Shaping a minibinder against the thioesterase THEM4

A tryptophan on a strand is the most distinctive residue of this site on the acyl-coenzyme A thioesterase THEM4 from Burkholderiales. Its broad ring lies near a glycine-rich turn, a helix bearing a methionine, and another strand that mixes greasy and charged side chains. The binder is a helical protein of 72 residues. All structures here are computed, and the effect of each sequence change is deduced from how a model rates the interface, with nothing measured.

Target sequence: MQDRLQVHCFGCGTLNERGLHIKSRWDGGEFVCIWQPGPEHIGFPGYVYGGTIASVVDCHAIWASVSMHCRETAHDLNSGPPPFAVVTGSLRVNYLKPALVAQALELRARIVEHGERKSIVACSVRQGSVECATAEVITVRVKALG

Starting binder: DFYGLPFSEAFVEQLRARGLDAVADILASLARRYGPGKFTLRYRRELNRRMARMSPEERRRAKEASNDYYNQ

Predicted starting complex, target first:
Amino acid sequence: MQDRLQVHCFGCGTLNERGLHIKSRWDGGEFVCIWQPGPEHIGFPGYVYGGTIASVVDCHAIWASVSMHCRETAHDLNSGPPPFAVVTGSLRVNYLKPALVAQALELRARIVEHGERKSIVACSVRQGSVECATAEVITVRVKALG
Amino acid sequence: DFYGLPFSEAFVEQLRARGLDAVADILASLARRYGPGKFTLRYRRELNRRMARMSPEERRRAKEASNDYYNQ
């Protein structure tokens, strides 16, 4: 989904060579991202830095909200960025088990609440059967500044 | 996997076009009760409860329609 925009966002921007380049899609009521860490994302040897996990979660949850607002306003992402922005109001991550750098992360997000401005998004981060983290993200739609 | 995204009038129309009127009626009824464009825990629980009464085939077709619509 994010690859329809040409932007420099650290989380998803296709123009940011140092970015995470996450890509997400809906699978029923779950918003799914499969993301492979690289050597630059290591915290302790062999393990993913916790801030990297938070960054992937943050951007993924924001895009769940962006996609809903785009559908509600009939905005075509192929025509360019929407006339609004979505920002993080809060990001809570619970780290349950260490994530291995050698394996992809699977993020599955669900919209818990969605209003005109505010959404609450729950997210799980897994590697196979191991749940590495859970999160709750509050997103806020704001005017695009321009 | 259960389908549970915010209500959309355009999505309801897509469901009807696919012959999924029972699902479309559930979503339209919930939108009247909770307001269009609103998605709350109560809305989600009620949607889940009603969708659980649908046949596996109807749920599968509704999920396919949802994926087609929300991944545009």
């Amino acid at each position: 989904m994010q690859d329809r925009l040409q932007v420099h966002c650290f989380g998803c921007g296709t123009l940011n060579e140092r970015g995470l380049h996450i890509k997400s899609r809906w699978d029923g009521g779950e918003f799914v991202c499969i993301w492979q860490p690289g050597p630059e994302h290591i915290g302790f040897p062999g393990y993913v830095y916790g801030g990297t996990i938070a960054s992937v979660v943050d951007c993924h949850a924001i895009w769940a909200s962006v996609s809903m607002h785009c559908r509600e306003t009939a905005h075509d992402l192929n025509s360019g960025p929407p006339p609004f922005a979505v920002v993080t109001g809060s990001l809570r991550v619970n780290y349950l088990k260490p994530a291995l750098v050698a394996q992809a992360l699977e993020l599955r997000a669900r919209i818990v609440e969605h209003g005109e401005r505010k959404s609450i998004v729950a997210c799980s981060v897994r590697q196979g059967s191991v749940e590495c983290a859970t999160a709750e993200v509050i997103t806020v739609r704001v005017k695009a500044l321009g | 996997d259960f389908y549970g995204l915010p209500f959309s009038e355009a999505f309801v129309e897509q469901l009807r076009a696919r012959g999924l009127d029972a699902v479309a009626d559930i979503l339209a009824s919930l939108a009247r009760r909770y307001g269009p464009g609103k998605f709350t825990l109560r809305y989600r629980r009620e949607l889940n409860r009603r969708m659980a009464r649908m046949s596996p085939e109807e749920r599968r077709r509704a999920k396919e329609a949802s994926n087609d619509y929300y991944n545009q």

That tryptophan is the target's Trp26. At the start, the binder's fourth helix lies against it and the neighbouring Asp27 and Gly28, while the binder's Phe39 and Arg44 meet the target strand from Arg110 to His114. Each round alters the current lead, and substitutions always refer to the binder.

What follows from P6I in the opening loop, together with Y69F in the fourth helix?

Prediction: The variant underperforms in silico. The binder's Pro6 rests against the target's Met68, Ile111 and His114, whereas isoleucine reaches only Met68. Phe69 lets go of the target's Arg71, and the binder's Leu5 loses its hold around the target's Trp26. New contacts, including a salt bridge from the binder's Asp1 to the target's Arg110, apparently do not compensate. The starting design stays.

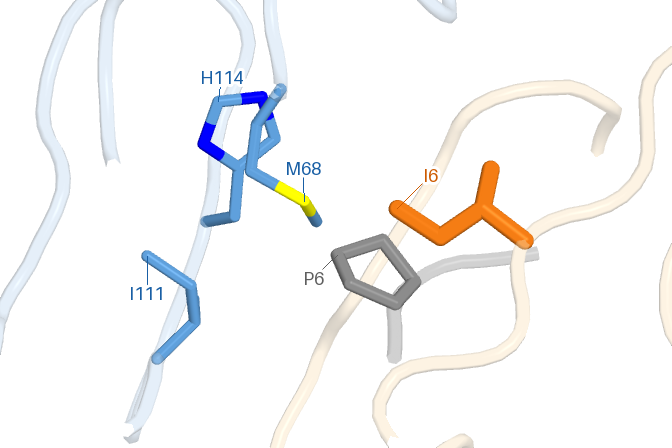
P6I beside the target's Met68, Ile111 and His114, with the old side chain gray, the new one orange and target residues blue. Throughout, dashed lines are the polar contacts of just the one model drawn; the description keeps to bonds found in a majority of the models.

What about Y3I in the opening loop, with N67W, Y69W and N71S in the fourth helix?

Prediction: The model finds this binder far less likely to bind and cannot place it reliably. The original Asn67 and Asn71 hydrogen-bond to the target backbone at Gly28 and Trp26. A bulky ring and a short serine may be unable to do the same, though no substitution is tested alone.

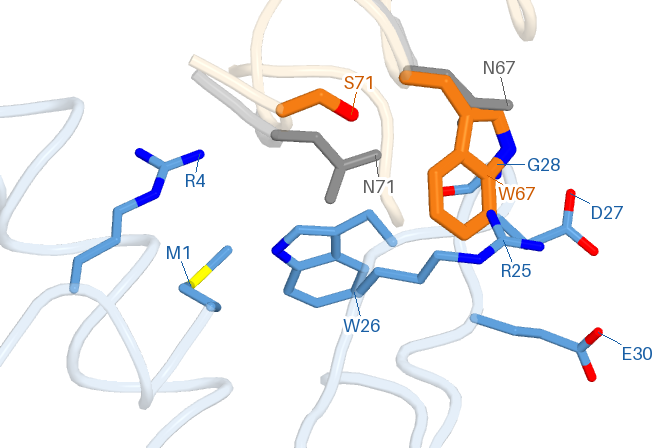
N71S and N67W, overlaid on the earlier pose, near the target's Arg4, Trp26, Asp27 and Gly28.

How does F39M fare by itself, in a loop midway along the binder?

Prediction: It is strongly deleterious in the model, leaving no dependable pose. Phe39 lies along the target from Ile111 to His114 and shares a backbone hydrogen bond with His114. With these neighbours, a flexible methionine may not replace that broad contact.

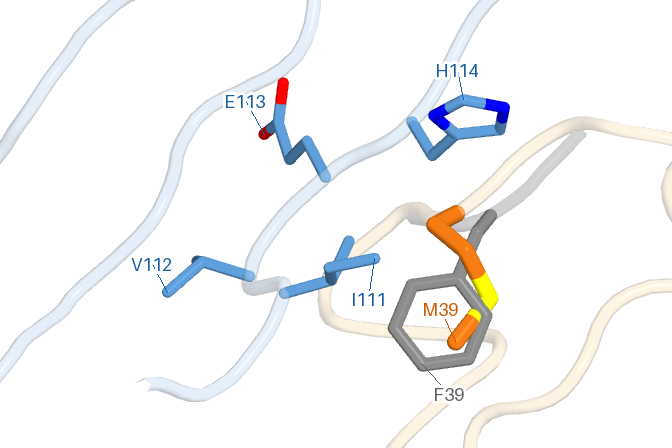
F39M, overlaid on the earlier pose, by the target's Ile111 through His114.

And if F39M comes with L41R and R44F in the third helix and Y70L in the fourth?

Prediction: The modelled interaction gets stronger, and this becomes the current lead. Met39 keeps the backbone bond to the target's His114 and reaches its Met68. Arg41 forms a salt bridge with the target's Glu113, which leucine only grazed. Phe44 covers the target's Ile111 and Val112, giving up a hydrogen bond but removing a positive charge beside its Arg110. Leu70 retains the target's Trp26 and Met68, though the binder's Leu5 disengages. Better charge matching is a plausible reason, but the credit belongs to the set, and methionine's effect evidently depends on its company.

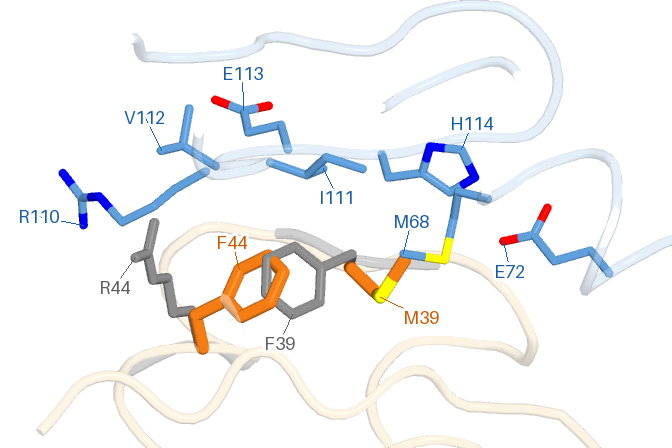
F39M and R44F with the target's Met68 and Arg110 through His114.

Do the loop substitutions F2Y and G37S change the picture?

Prediction: They are neutral in the model, and the lead stays. Tyr2 keeps contact with the target's Arg110, adds Gly29 and hydrogen-bonds to the backbone of Ile111, while Ser37 only skims the target near His114. An added hydrogen bond need not pay, perhaps because water serves those groups equally well.

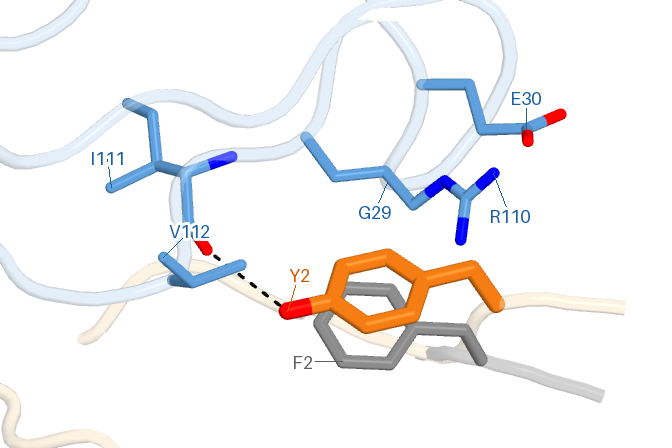
F2Y among the target's Gly29, Arg110 and Ile111.

What does reversing a loop charge with K38E do?

Prediction: The variant underperforms badly in silico, with no trustworthy placement. Lys38 merely brushes the target's His114, so its contacts do not explain this. Repulsion from the target's Glu113 or Glu116 is one possibility.

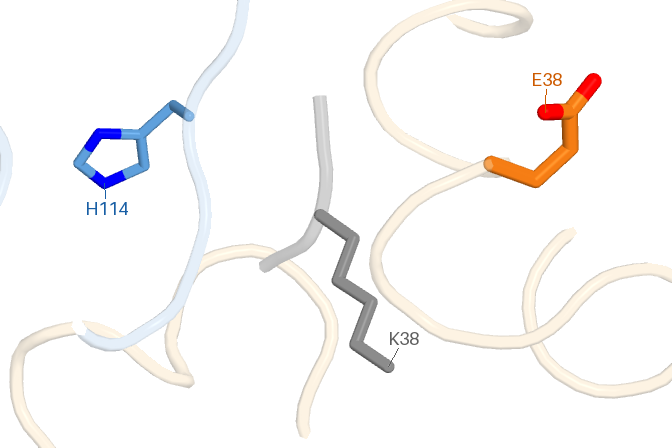
K38E, overlaid on the earlier pose, next to the target's His114.

Suppose two aromatic residues near the chain ends turn polar, through F2Q and Y69D?

Prediction: By the model, binding becomes much less likely, and the pose is uncertain. Phe2 leans on the target's Arg110, and Tyr69 lies against its Arg71 and bonds to that residue's backbone. Rings suit arginine's flat face, and losing either or both could matter.

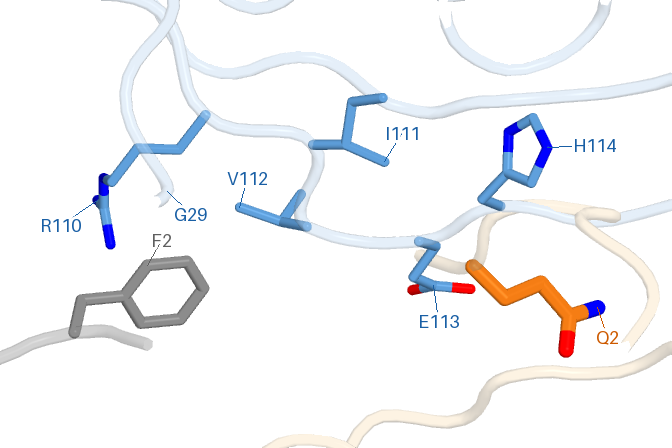
F2Q, overlaid on the earlier pose, near the target's Gly29, Arg110 and Ile111.

Where do F44T in the third helix and K63L in the fourth take us?

Prediction: The modelled interaction weakens, so both are dropped. Threonine hardly reaches the target's Val112, where phenylalanine covers both it and Ile111. Leu63 still meets the target's Gly28 but cannot form lysine's salt bridge to Asp27. Either loss could be responsible.

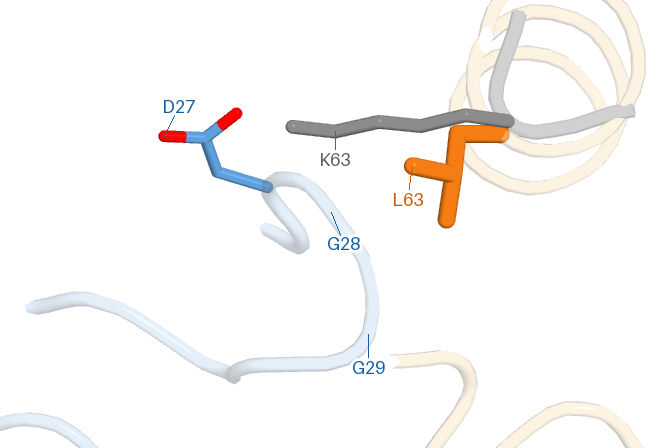
K63L beside the target's Asp27, Gly28 and Gly29.

What happens when G4L puts a side chain into the opening loop?

Prediction: It is beneficial in the model and joins the current lead. Glycine scarcely meets the target's Gly29, but leucine nestles against Trp26, Gly29 and Met68, the patch that the binder's Leu5 vacated earlier. This substitution stands alone, and covering that nonpolar surface is the likely reason for the gain.

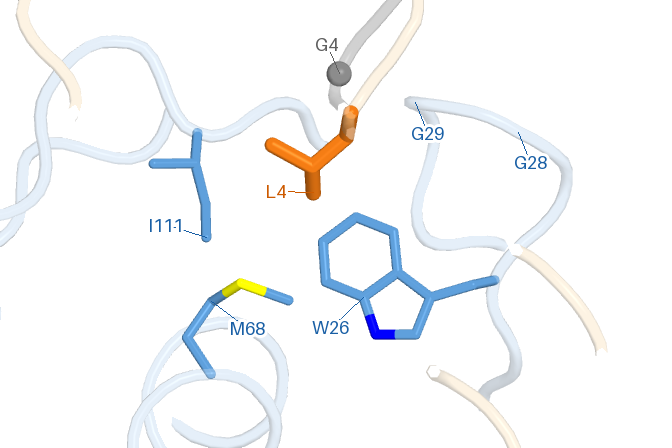
G4L with the target's Trp26, Gly29 and Met68.

How does the fourth helix respond to N67D?

Prediction: The variant performs about the same in silico and is not kept. Aspartate, shaped much like asparagine, preserves the hydrogen bond to the backbone of the target's Gly28. It also sets a negative charge near the target's Asp27, with no evident net cost.

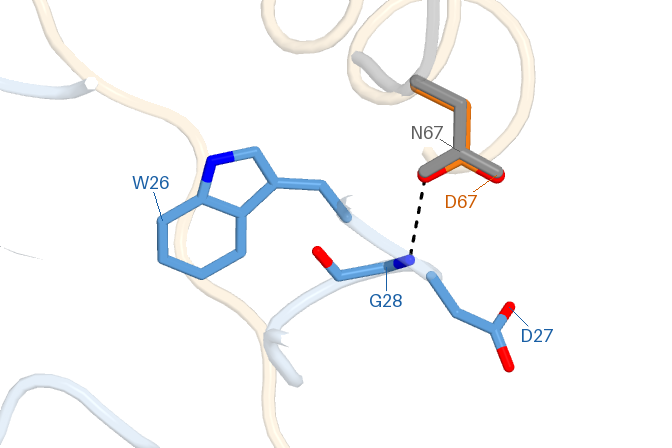
N67D near the target's Trp26, Asp27 and Gly28.

What of R32A, in the second helix?

Prediction: The modelled interaction is essentially unchanged, as is the lead. Neither arginine nor alanine makes lasting contact with the target, so there is presumably little to lose.

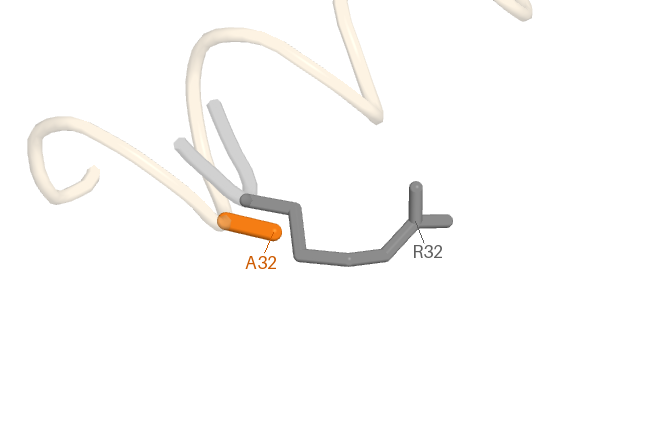
R32A, with no target residue near enough to draw.

And M54L, in the loop before the fourth helix?

Prediction: This too comes out neutral in the model and is left behind. One nonpolar side chain replaces another, and neither engages the target steadily.

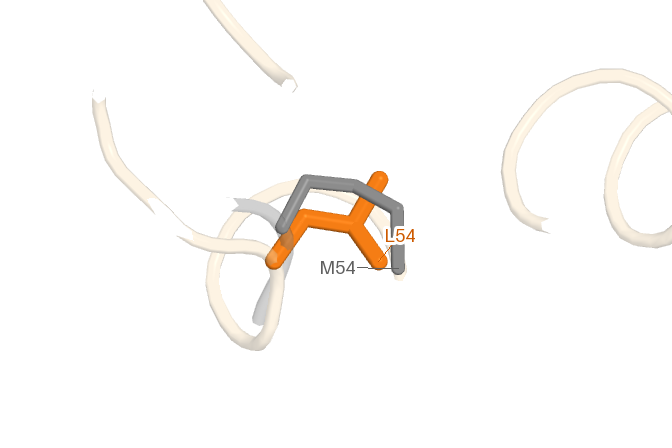
M54L, with no target residue within drawing range.

How do L4F and M39K in the loops combine with K63R and N71Y in the fourth helix?

Prediction: Together they are severely deleterious in the model, which finds no convincing arrangement. Phe4 may crowd leucine's niche, Lys39 brings charge to where methionine meets the target's Met68, and Tyr71 lacks the amide that bonds to its Trp26 backbone. Arg63 could in principle keep the salt bridge, but the effects cannot be separated.

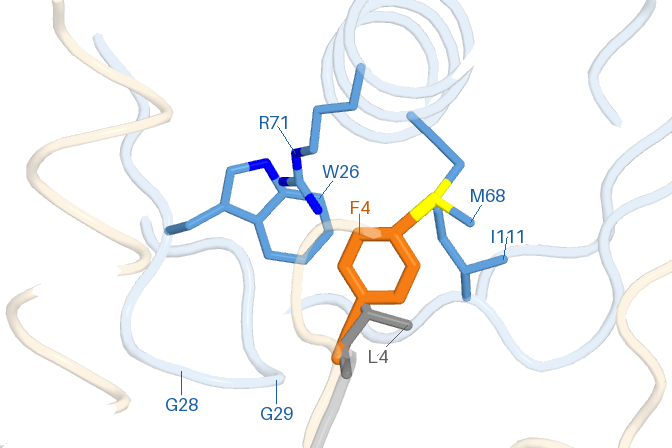
L4F by the target's Trp26, Gly29 and Met68.

Back in the fourth helix, what does N67L bring?

Prediction: The binder is less likely to bind, by the model. Leucine touches the target's Trp26 and Asp27 but cannot hydrogen-bond to Gly28, and the binder's Lys63 loses its contacts, salt bridge included. Since aspartate keeps the Gly28 bond and is tolerated, a small polar side chain seems to suit this position. Asparagine stays.

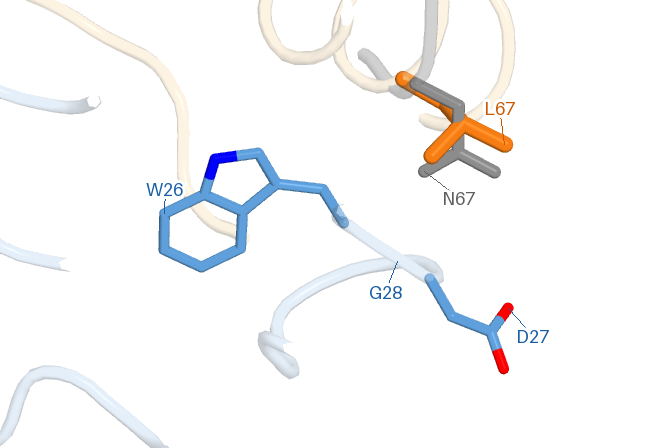
N67L against the target's Trp26, Asp27 and Gly28.

What about Q72Y, at the binder's C-terminus?

Prediction: It performs on a par with the lead in silico and is not adopted. Tyrosine keeps glutamine's contacts with the target's Arg4 and Arg71, reaches Asp76, and bonds to the backbone of His75 and Leu77. Such additions at a mobile chain end may be worth little.

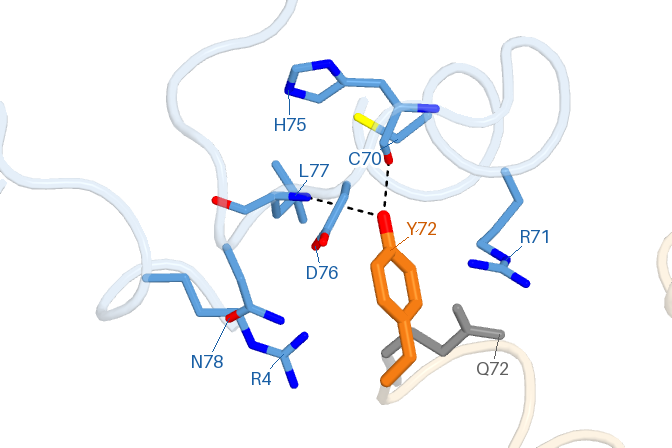
Q72Y near the target's Arg4, Arg71 and His75 through Leu77.

What if M39L swaps one nonpolar loop residue for another?

Prediction: The modelled interaction gets much weaker, so methionine remains. Leucine holds on to the target's His114, backbone bond and all, but loses its Met68. In this lead, methionine's longer, unbranched chain may be what spans the two, although the drop is large for so small a visible change.

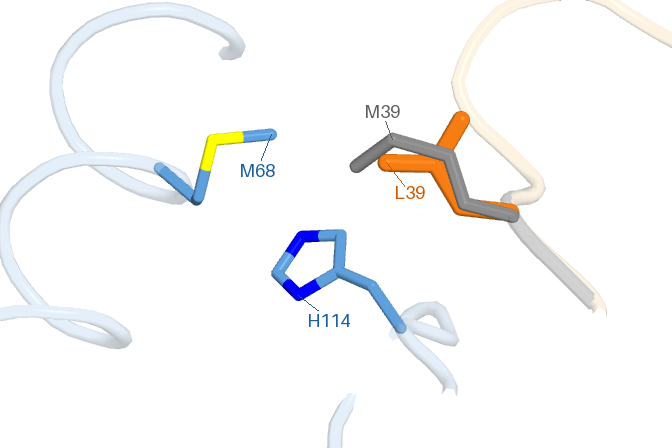
M39L with the target's Met68 and His114.

Consider L4Q and P6Y in the opening loop, R41L in the third helix and N71D in the fourth: what follows?

Prediction: This variant falls far behind the lead in silico and has no settled pose. Gln4 brings a polar group to the patch at the target's Trp26, and Tyr6 adds bulk by its Met68. Leu41 cannot pair with the target's Glu113, and Asp71 lacks asparagine's hydrogen-bond donor. Any of these could contribute.

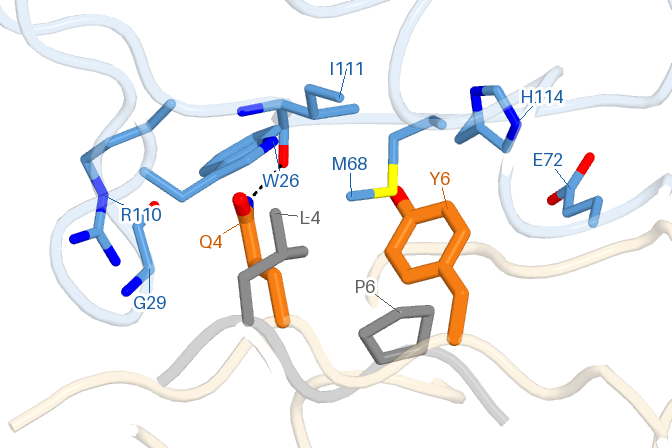
L4Q and P6Y near the target's Trp26, Gly29, Met68 and Ile111.

What comes of F2L and G37H, both in loops?

Prediction: The pair outperforms in silico and becomes the current lead. Leu2 keeps the backbone hydrogen bond to the target's Gly29 while shedding phenylalanine's contacts with Gly29 and Arg110. His37 settles against the target's Glu72, which glycine only approached. That new contact may help, though neither substitution is isolated, and a ring at binder position 2 is evidently dispensable here.

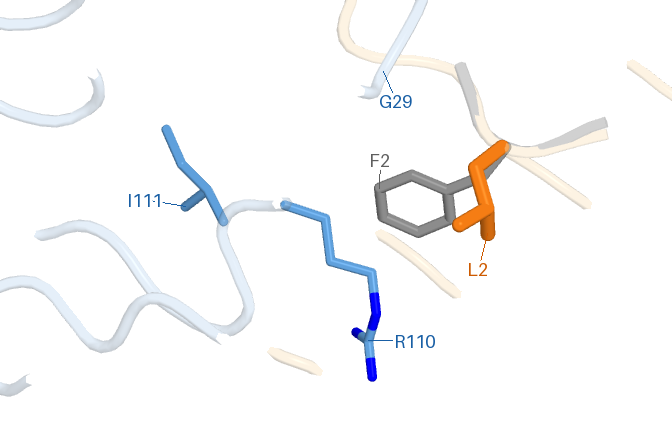
F2L beside the target's Gly29, Arg110 and Ile111.

How does the lead take L2P in the opening loop, F44R in the third helix, and L70V and N71D in the fourth?

Prediction: It becomes far less likely to bind, by the model, and no reliable pose emerges. Proline constrains a backbone that bonds to the target's Gly29, and Arg44 returns positive charge to the vicinity of its Arg110. Val70 may fall short of the target's Trp26, while Asp71 again removes a donor. The causes stay entangled, and the set is discarded.

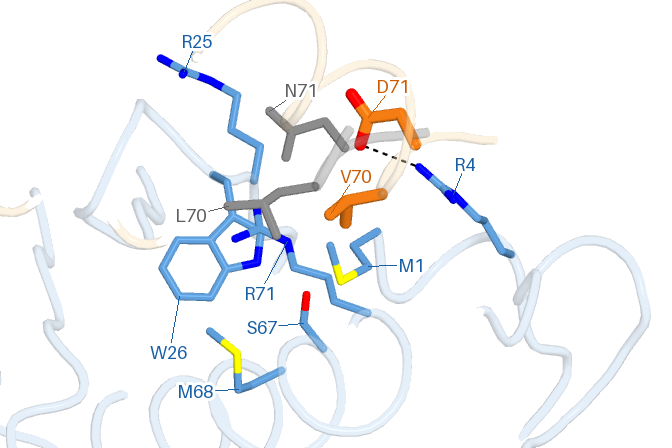
L70V and N71D, overlaid on the earlier pose, near the target's Arg4, Arg25 and Trp26.

The best design carries F2L, G4L, G37H, F39M, L41R, R44F and Y70L. It far outperforms the start in silico, with a confidently modelled interface.

Final binder: DLYLLPFSEAFVEQLRARGLDAVADILASLARRYGPHKMTRRYFRELNRRMARMSPEERRRAKEASNDYLNQ

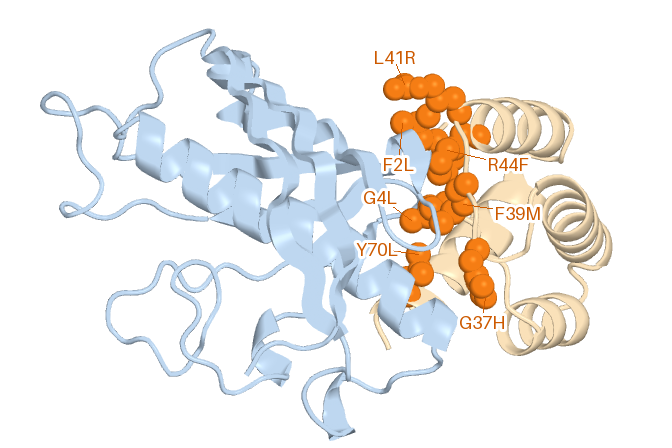
The final complex, with the target pale blue, the binder pale orange and side chains that differ from the start as orange spheres.

So what does this target want? The predictions favor nonpolar cover for its Trp26, Gly29 and Met68, most clearly from leucine at binder position 4, with the binder's Leu70 also against Trp26. Along the target's strand they favor a combination: Met39 spanning Met68 and His114, Arg41 paired with Glu113, and Phe44 over Ile111 and Val112. The binder's His37 beside the target's Glu72, introduced with Leu2, completes the set.

They also favor keeping the polar contacts of the fourth helix: Lys63 for the target's Asp27, a small hydrogen-bonding residue at 67 for its Gly28, and Asn71 for its Trp26 backbone. Tyr69 stays against the target's Arg71. The evidence for binder positions 63, 69 and 71 comes only from grouped substitutions.

The changes to avoid, by these predictions, are glutamate at binder position 38, leucine at 39 or 67, and methionine at 39 without its accompanying substitutions. Extra contacts at the C-terminus, and the changes tried away from the interface, bring no predicted gain.